Substitutions in an antibody Fv against flagellar protein FlbT

Target, flagellar protein FlbT: MSRSINLSLRGQERIFINGAVLRVDRKVTIELLNDATFLLEAHVLQVEQAKTPLRQLYFIAQAMLIDPSNAGQVRQAYDKVEQAILDQTPDRPVVAALAAARDLLNRGRPFEVLRMLRGVFEPEDAPSRPNSNSLTHQVA

Starting Fv, with VH and VL each numbered sequentially: VH: QITLKESGPTLVKPTQTLTLTCTVSGFTFFKLPDHWIRQPPGKALEWLGVIQSNGNTKYNAAFMSRLTITKDNSKNQVVLTMNNMDPVDTATYYCARAGIFILYLAYWGQGTLVTVSS VL: DIQMTQSPSSLSASVGDRVTITCKASQDISSLLAWYQQKPGKAPKLLIYDASRRFTGVPDRFSGSGYGTDFTFTISSLQPEDIATYFCQQAYSSPWTFGQGTKLEIK

Predicted starting complex, target first:
């Protein structure tokens, strides 16, 4: 991928870029002219939000993006949670998203992994399925 | 879930050095800033300092001469060392961790009361 | 150091009431202010950050507003479990400083 990326931020919104957290005082558009590790605040998942296996997978991918130096150790947790999801025989769109996300992850494109996973999240207030696997059982 | 737990002595004599350890467990994939804060009985919270994920520290100037914060990433531990304790340092001591991109005290330990008396 | 002054120091209200607590900074801190809830014998919990943004999992009856030096924390409909001391905290400059707290009780 050689194209620049435009990032839109609302006033007082934060962005992570290459280890720095920035806040803007007004609505802006930022053009990234070369590759950088970034994450918009709107796309951040805090630990309490990682209640479903798909959200746990997102949380792990997010950690690899924010701290690439730890990505190898964290990748094992990603693979384990991904397999647990696949073992539950998920809907075809979820299977397709997981396959696409794995390919993007192998190509070193974690931002697009996060986007792919967000596309198959269950609605936030919908009842969660019984027996959703907890990340705490798999990470420790 | 993320859990922070403070451990160390609950009674310290004046002039002695206090060492408290904060052990972080749960979702420990992120190396986020860790803070120490204290609360003297019946008084406001006092921020003591922070250690960043890269090990850089910043201390409250009021305590800087006797305060050291270190971390051991392999054990997910953050250590507070405070020299020359005085009875006025009697307080509940908390460790806290920032949230992702939220540079505020998102996750707190339960705290440990440290009494400084002869 | 930036001094944070809360009003009132204590407050008594009935279930269902709208509760308002104010916090004044000794200098302009932009919107870099947080509100915490602390129940007796417990650690503080982050409720509001950046003056007006609710932290994850915080009920929407809790809100905050303000910019510069004057900040307001509101509970739109007081619940029995909201009995606590509430603190503001500035994150504009080191050292971070806290208000003295507002003790909230139910009538």
């Amino acid at each position: 991928m050689s194209r620049s990326i435009n990032l839109s931020l609302r006033g007082q919104e934060r962005i992570f870029i290459n280890g720095a957290v920035l806040r803007v005082d007004r609505k802006v558009t930022i053009e990234l002219l070369n590759d950088a590790t970034f994450l918009l605040e709107a796309h951040v998942l805090q630990v309490e939000q990682a209640k479903t296996p798909l959200r746990q997978l997102y949380f792990i991918a997010q950690a690899m993006l924010i701290d690439p130096s730890n990505a190898g150790q964290v990748r094992q947790a990603y693979d384990k949670v991904e397999q647990a999801i696949l073992d539950q025989t998920p809907d075809r769109p979820v299977v397709a998203a997981l396959a696409a996300a794995r390919d993007l992850l192998n190509r070193g494109r974690p931002f697009e992994v996060l986007r792919m996973l967000r596309g198959v999240f269950e609605p936030e207030d919908a009842p969660s399925r019984p027996n959703s696997n907890s990340l705490t059982h798999q990470v420790a | 879930q993320i859990t922070l737990k403070e451990s160390g002595p609950t009674l310290v004599k004046p002039t002695q050095t206090l060492t408290l350890t904060c052990t972080v467990s749960g979702f420990t994939f992120f190396k986020l800033p860790d803070h120490w804060i204290r609360q003297p009985p019946g008084k406001a919270l006092e921020w003591l300092g922070v250690i960043q994920s890269n090990g850089n520290t910043k201390y409250n100037a009021a305590f800087m001469s006797r305060l050291t914060i270190t971390k051991d990433n392999s054990k997910n531990q953050v250590v507070l060392t405070m020299n020359n304790m005085d009875p006025v340092d009697t307080a509940t001591y908390y460790c806290a961790r920032a949230g992702i991109f939220i540079l505020y005290l998102a996750y707190w330990g339960q705290g440990t009361l440290v009494t400084v008396s002869s | 150091d930036i001094q944070m002054t809360q009003s009132p120091s204590s407050l008594s209200a009935s279930v269902g009431d709208r509760v308002t607590i104010t916090c004044k900074a000794s200098q302009d801190i932009s919107s870099l202010l947080a509100w915490y809830q602390q129940k007796p014998g417990k650690a503080p919990k982050l409720l509001i950050y950046d003056a007006s943004r609710r932290f994850t999992g915080v009920p929407d009856r809790f809100s905050g507003s303000g910019y510069g030096t004057d900040f307001t924390f509101t509970i739109s409909s007081l619940q029995p479990e909201d009995i606590a001391t509430y603190f503001c905290q500035q994150a504009y400059s080191s050292p971070w400083t806290f208000g003295q707290g507002t003790k909230l009780e139910i009538k």

All structures and outcomes described here came from computational prediction, and none was measured.

1. The first candidate changed F to M at position 29 of VH, in CDR-H1. It was predicted to match the current lead, the starting design, as a binder of FlbT. F29 had rested against F59, I60, V74, A77 and L135 of the target, a largely helical, hydrophobic patch. Methionine kept I60 and V74, added A63 and lost the others. A flexible nonpolar side chain could apparently stand in for the ring, but it offered no advantage and was not kept.

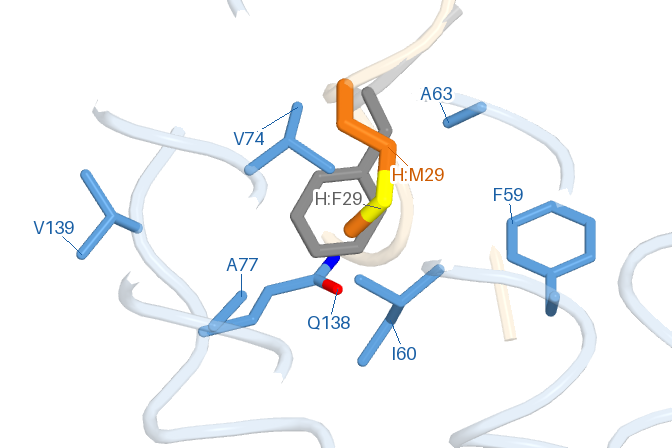
F to M at VH position 29, with the old side chain in gray, the new one in orange and target residues, including F59, I60, A63, V74 and A77, in blue. In every panel, a dashed line is a polar contact in that particular model; only those that persist from model to model count as bonds in the text.

2. Next came F to G at position 101 of VH, in CDR-H3. Against the current lead, predicted binding was far weaker. F101 had lain among F16, V21, L39, V44 and I66 of the target while its backbone hydrogen-bonded to target R14. The glycine variant could not be placed reliably on FlbT. Losing the side chain probably left this hydrophobic site empty and may also have made the loop more mobile, so F101 stayed.

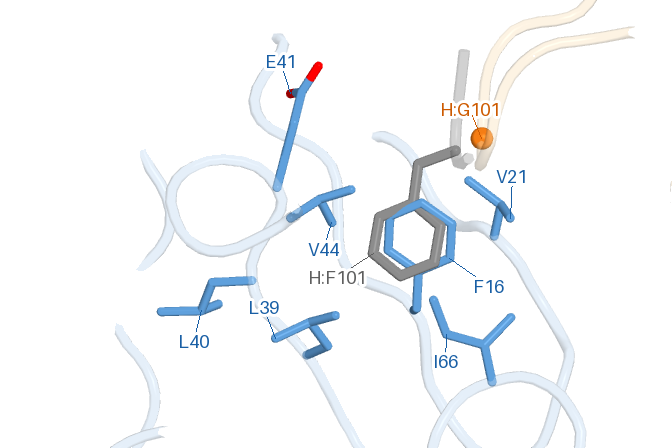
F to G at VH position 101, with target residues including F16, V21, L39, V44 and I66.

3. With D to W at position 50 of VL in place, in CDR-L2, the binder was predicted to underperform the current lead by a wide margin. D50 had formed a salt bridge with R14, on a strand of the target. No dependable binding geometry emerged for the variant. Tryptophan removed the negative charge and added considerable bulk, and either could have been responsible. The substitution was dropped.

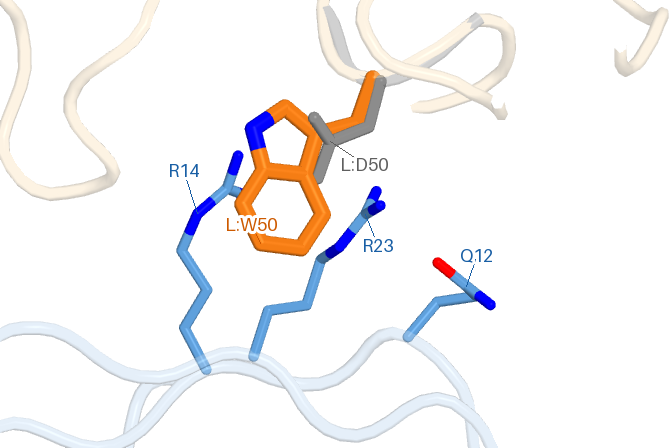
D to W at VL position 50, with the variant overlaid on the earlier design's pose beside target Q12, R14 and R23.

4. With F to A at position 101 of VH, the modelled hold on the target loosened. The hydrophobic contacts of F101 gave way to a complex too uncertain to interpret. A methyl group was presumably too short to fill the space between target F16, L39 and V44. The loss was smaller than with glycine, perhaps because alanine restrains the backbone more, but F101 again stayed.

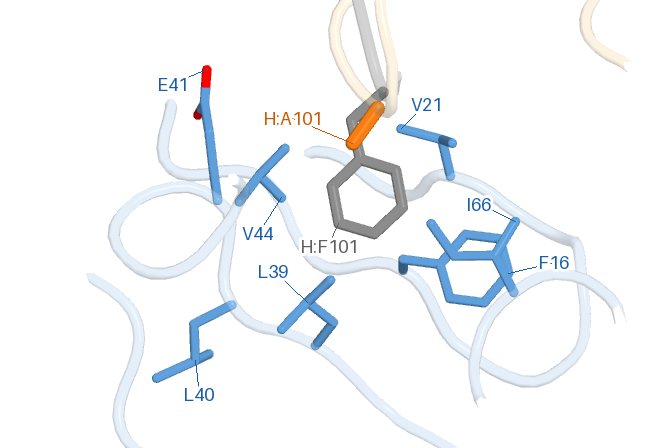
F to A at VH position 101, shown among target F16, V21, L39, V44 and I66.

5. Relative to the current lead, R to I at position 53 of VL, in CDR-L2, was predicted to disfavor complex formation. R53 had occupied a mixed environment, forming a salt bridge with target E41 while lying near the like charge of target R14. Isoleucine could neither attract the one nor repel the other, and the variant had no well-defined position on the target. The salt bridge seemed to be worth more than the repulsion cost, and R53 was retained.

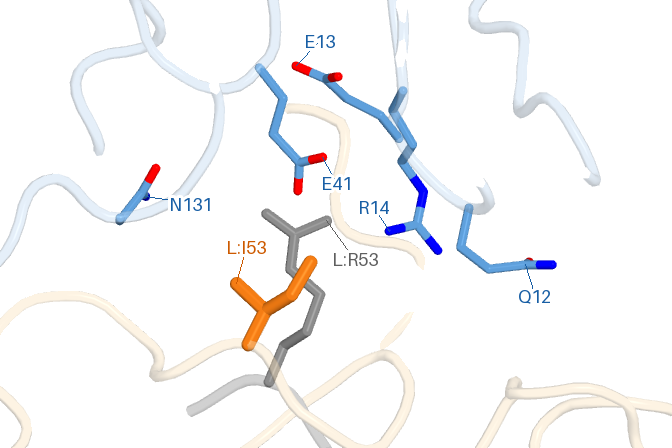
R to I at VL position 53, with target residues including E13, R14 and E41.

6. This candidate changed Y to D at position 104 of VH, in CDR-H3. The current lead was expected to remain the better binder. Y104 had only grazed target R14, and the aspartate variant yielded no trustworthy arrangement. An acid near an arginine might have looked attractive, and the contacts did not explain the loss. Tyrosine was kept.

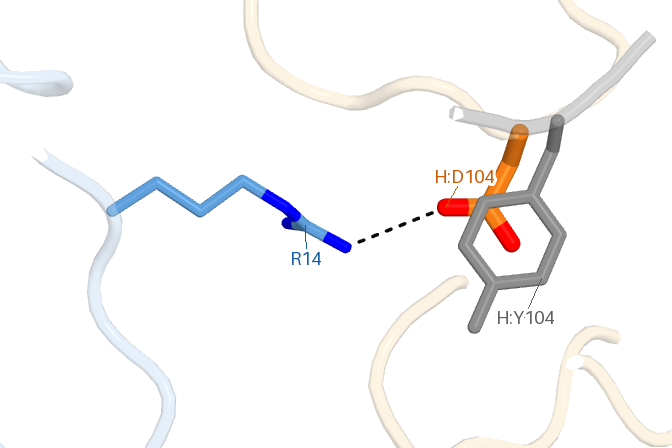
Y to D at VH position 104, beside target R14.

7. The same site then received Y to R at position 104 of VH. Compared with the current lead, computed binding was equivalent. The glancing tyrosine contact was replaced by a positive charge near target R14, while neighbouring VH L103 came to lie against target V21. That packing may have offset the repulsion. Simple charge pairing with R14 therefore accounted for neither result at this position, and the arginine was not carried forward.

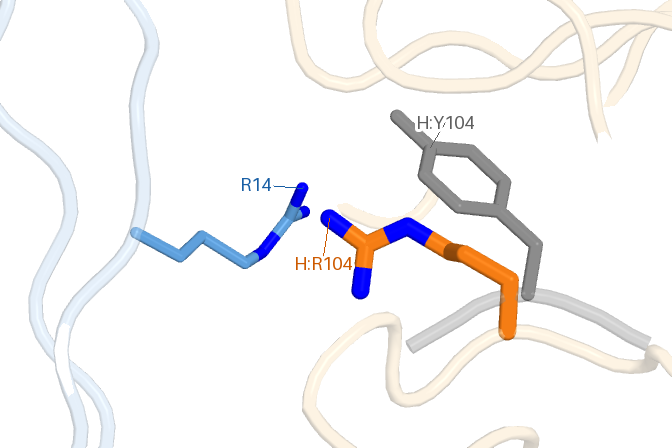
Y to R at VH position 104, beside target R14.

8. With S to G at position 31 of VL in place, in CDR-L1, the binder matched the current lead in predicted binding. S31 had hydrogen-bonded to target Q12 and R23, whereas glycine made no persistent contact. Those bonds apparently contributed little, as often happens when water can satisfy the same polar groups. Serine remained.

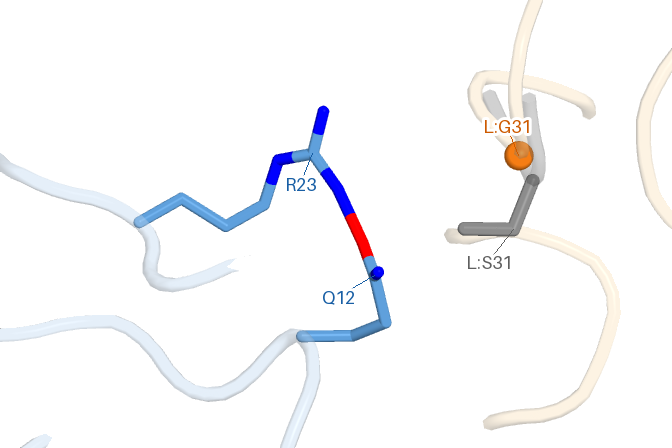
S to G at VL position 31, with target Q12 and R23.

9. With G to A at position 99 of VH, in CDR-H3, the predicted hold on the target tightened. Both residues merely brushed target Q46, which actually lost its hydrogen bond from VH Y107 and its packing with VL F55. The contacts thus did not explain the gain. One possibility was that alanine, which permits fewer backbone conformations than glycine, steadied the loop in a useful shape. This candidate became the current lead.

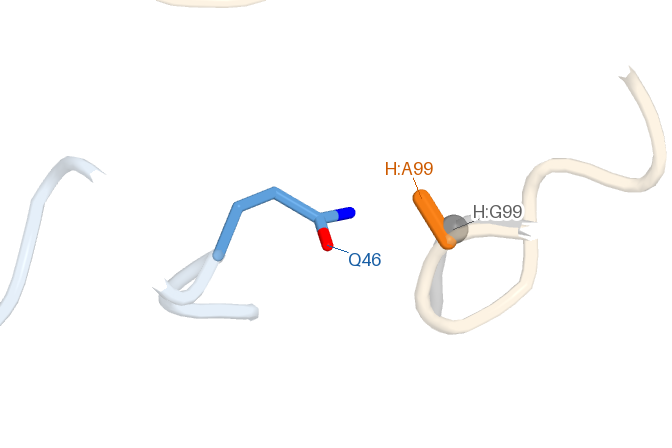
G to A at VH position 99, next to target Q46.

10. Relative to the current lead, now carrying VH A99, F to L at position 101 of VH was predicted to favor complex formation. Leucine preserved the backbone hydrogen bond to target R14 and the packing on F16, L39 and V44, and traded V21 and I66 for I15 and E41. Nearby, VH I102 gained a backbone hydrogen bond to target R14, and VH L103 reached target V21. VL F55 returned to target Q46, and VL R53 no longer sat close to target R14. A smaller, branched hydrophobe may have filled the site while letting the loop settle better along the target's strands. L101 joined A99 in the current lead.

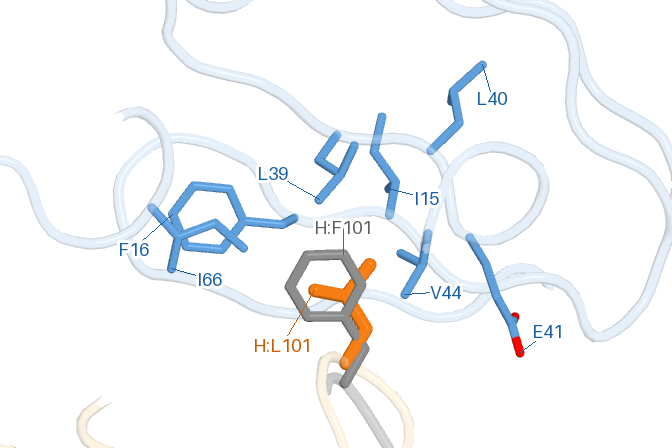
F to L at VH position 101, with target residues including I15, F16, L39, E41, V44 and I66.

11. The next candidate changed Y to A at position 49 of VL, a framework site adjoining CDR-L2. The current lead was predicted to be the better binder of the two. Y49 had hydrogen-bonded to target E41, while alanine had no lasting contact with the target. The backbone bond from VH I102 to target R14 and the packing of VH L103 on target V21 also disappeared. This suggested that the tyrosine helped support CDR-H3 as well as engaging E41, and it was retained.

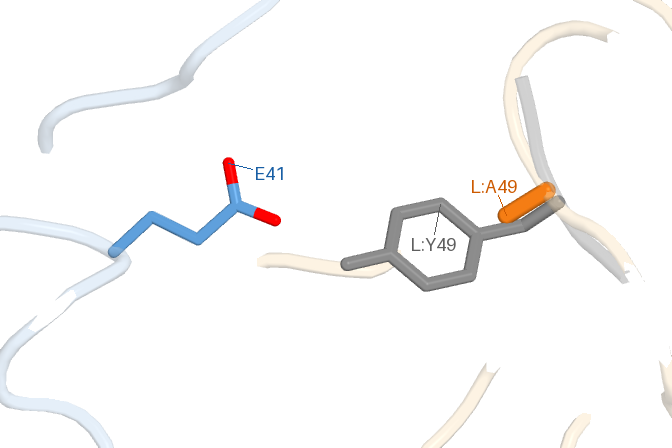
Y to A at VL position 49, with target E41.

12. For L to D at position 101 of VH, modelled binding was weaker than that of the current lead. Aspartate kept the backbone hydrogen bond to target R14 and touched V21 and V44, but lost leucine's contacts with I15, F16, L39 and E41. Although the two side chains branch similarly, moving a carboxylate from water into nonpolar surroundings is costly. Together with the glycine and alanine results, this pointed to a need for hydrophobic bulk, and L101 stayed.

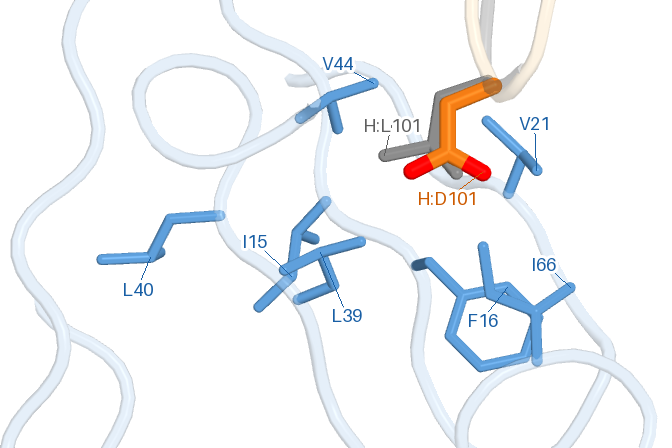
L to D at VH position 101, with target residues including I15, F16, V21, L39 and V44.

13. D to W at position 50 of VL was tried again, now alongside VH A99 and L101. With it in place, the binder was predicted to fall far short of the current lead. In this background D50 had formed salt bridges with both R14 and R23 of the target, and the tryptophan variant again lacked a credible bound arrangement. The changes in CDR-H3 had evidently not made a large, neutral ring acceptable beside these arginines. D50 was kept.

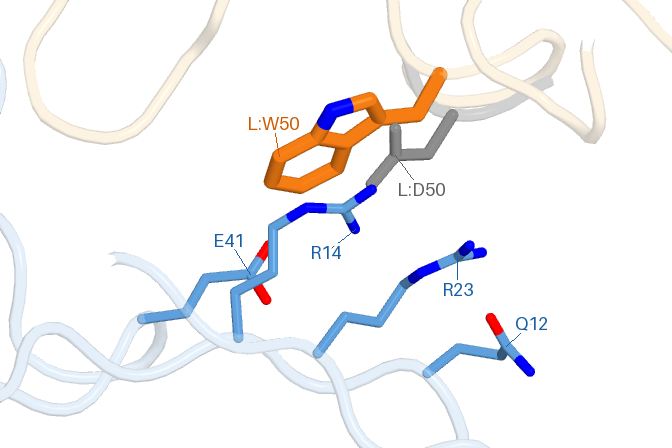
D to W at VL position 50, with target Q12, R14, R23 and E41.

14. With L to E at position 103 of VH, in CDR-H3, the computed hold on the target tightened. Leucine had leaned on target V21, whereas glutamate formed salt bridges with target R14 and R23. There were apparent costs: VL R53 now lay near target R10 and R14, VH L101 lost target L39 and E41, and VH F27 lost target Q56. Pairing another acid with the basic patch seemed to outweigh them, and E103 was carried forward.

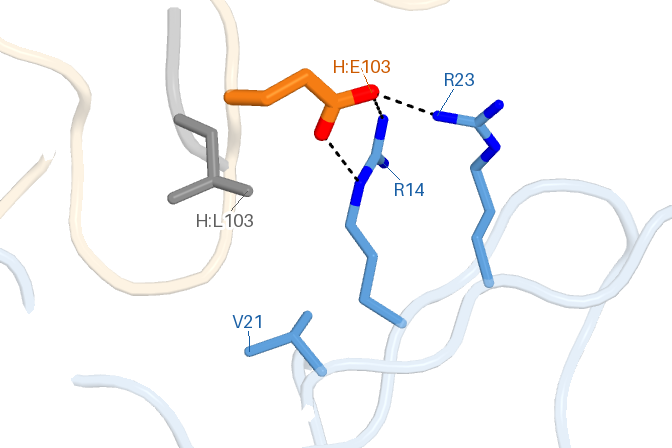
L to E at VH position 103, with target R14, V21 and R23.

The best design overall combined three VH substitutions: G to A at position 99, F to L at position 101 and L to E at position 103. It was predicted to bind far better than the starting design, with moderate confidence in the modelled interface.

Final Fv: VH: QITLKESGPTLVKPTQTLTLTCTVSGFTFFKLPDHWIRQPPGKALEWLGVIQSNGNTKYNAAFMSRLTITKDNSKNQVVLTMNNMDPVDTATYYCARAAILIEYLAYWGQGTLVTVSS VL: DIQMTQSPSSLSASVGDRVTITCKASQDISSLLAWYQQKPGKAPKLLIYDASRRFTGVPDRFSGSGYGTDFTFTISSLQPEDIATYFCQQAYSSPWTFGQGTKLEIK

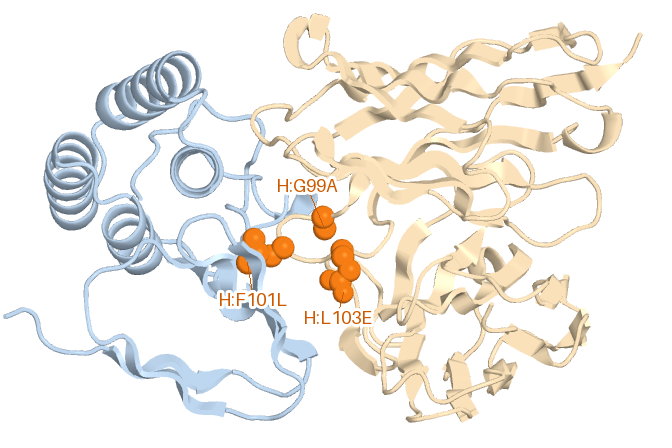
The whole final complex, with the target in pale blue, the binder in pale orange and the side chains that differ from the start as orange spheres.

Against FlbT, the predictions favored a binder that served both a hydrophobic site and the basic patch beside it. VH position 101 needed a substantial nonpolar side chain near target F16 and V44, with leucine preferred to phenylalanine. Acids at VH 103 and VL 50 suited target R14 and R23, while VL Y49 and R53 supplied a hydrogen bond and a positive charge for target E41. Alanine was preferred to glycine at VH 99, possibly for loop shape. VH F27, F30 and I100 covered the nonpolar surface around target F59, although their importance went untested.

Methionine at VH 29, arginine at VH 104 and glycine at VL 31 were tolerated without benefit. The predictions argued against glycine, alanine or aspartate at VH 101, aspartate at VH 104, tryptophan at VL 50, and nonpolar replacements at VL 49 or 53 that deprived target E41 of a partner.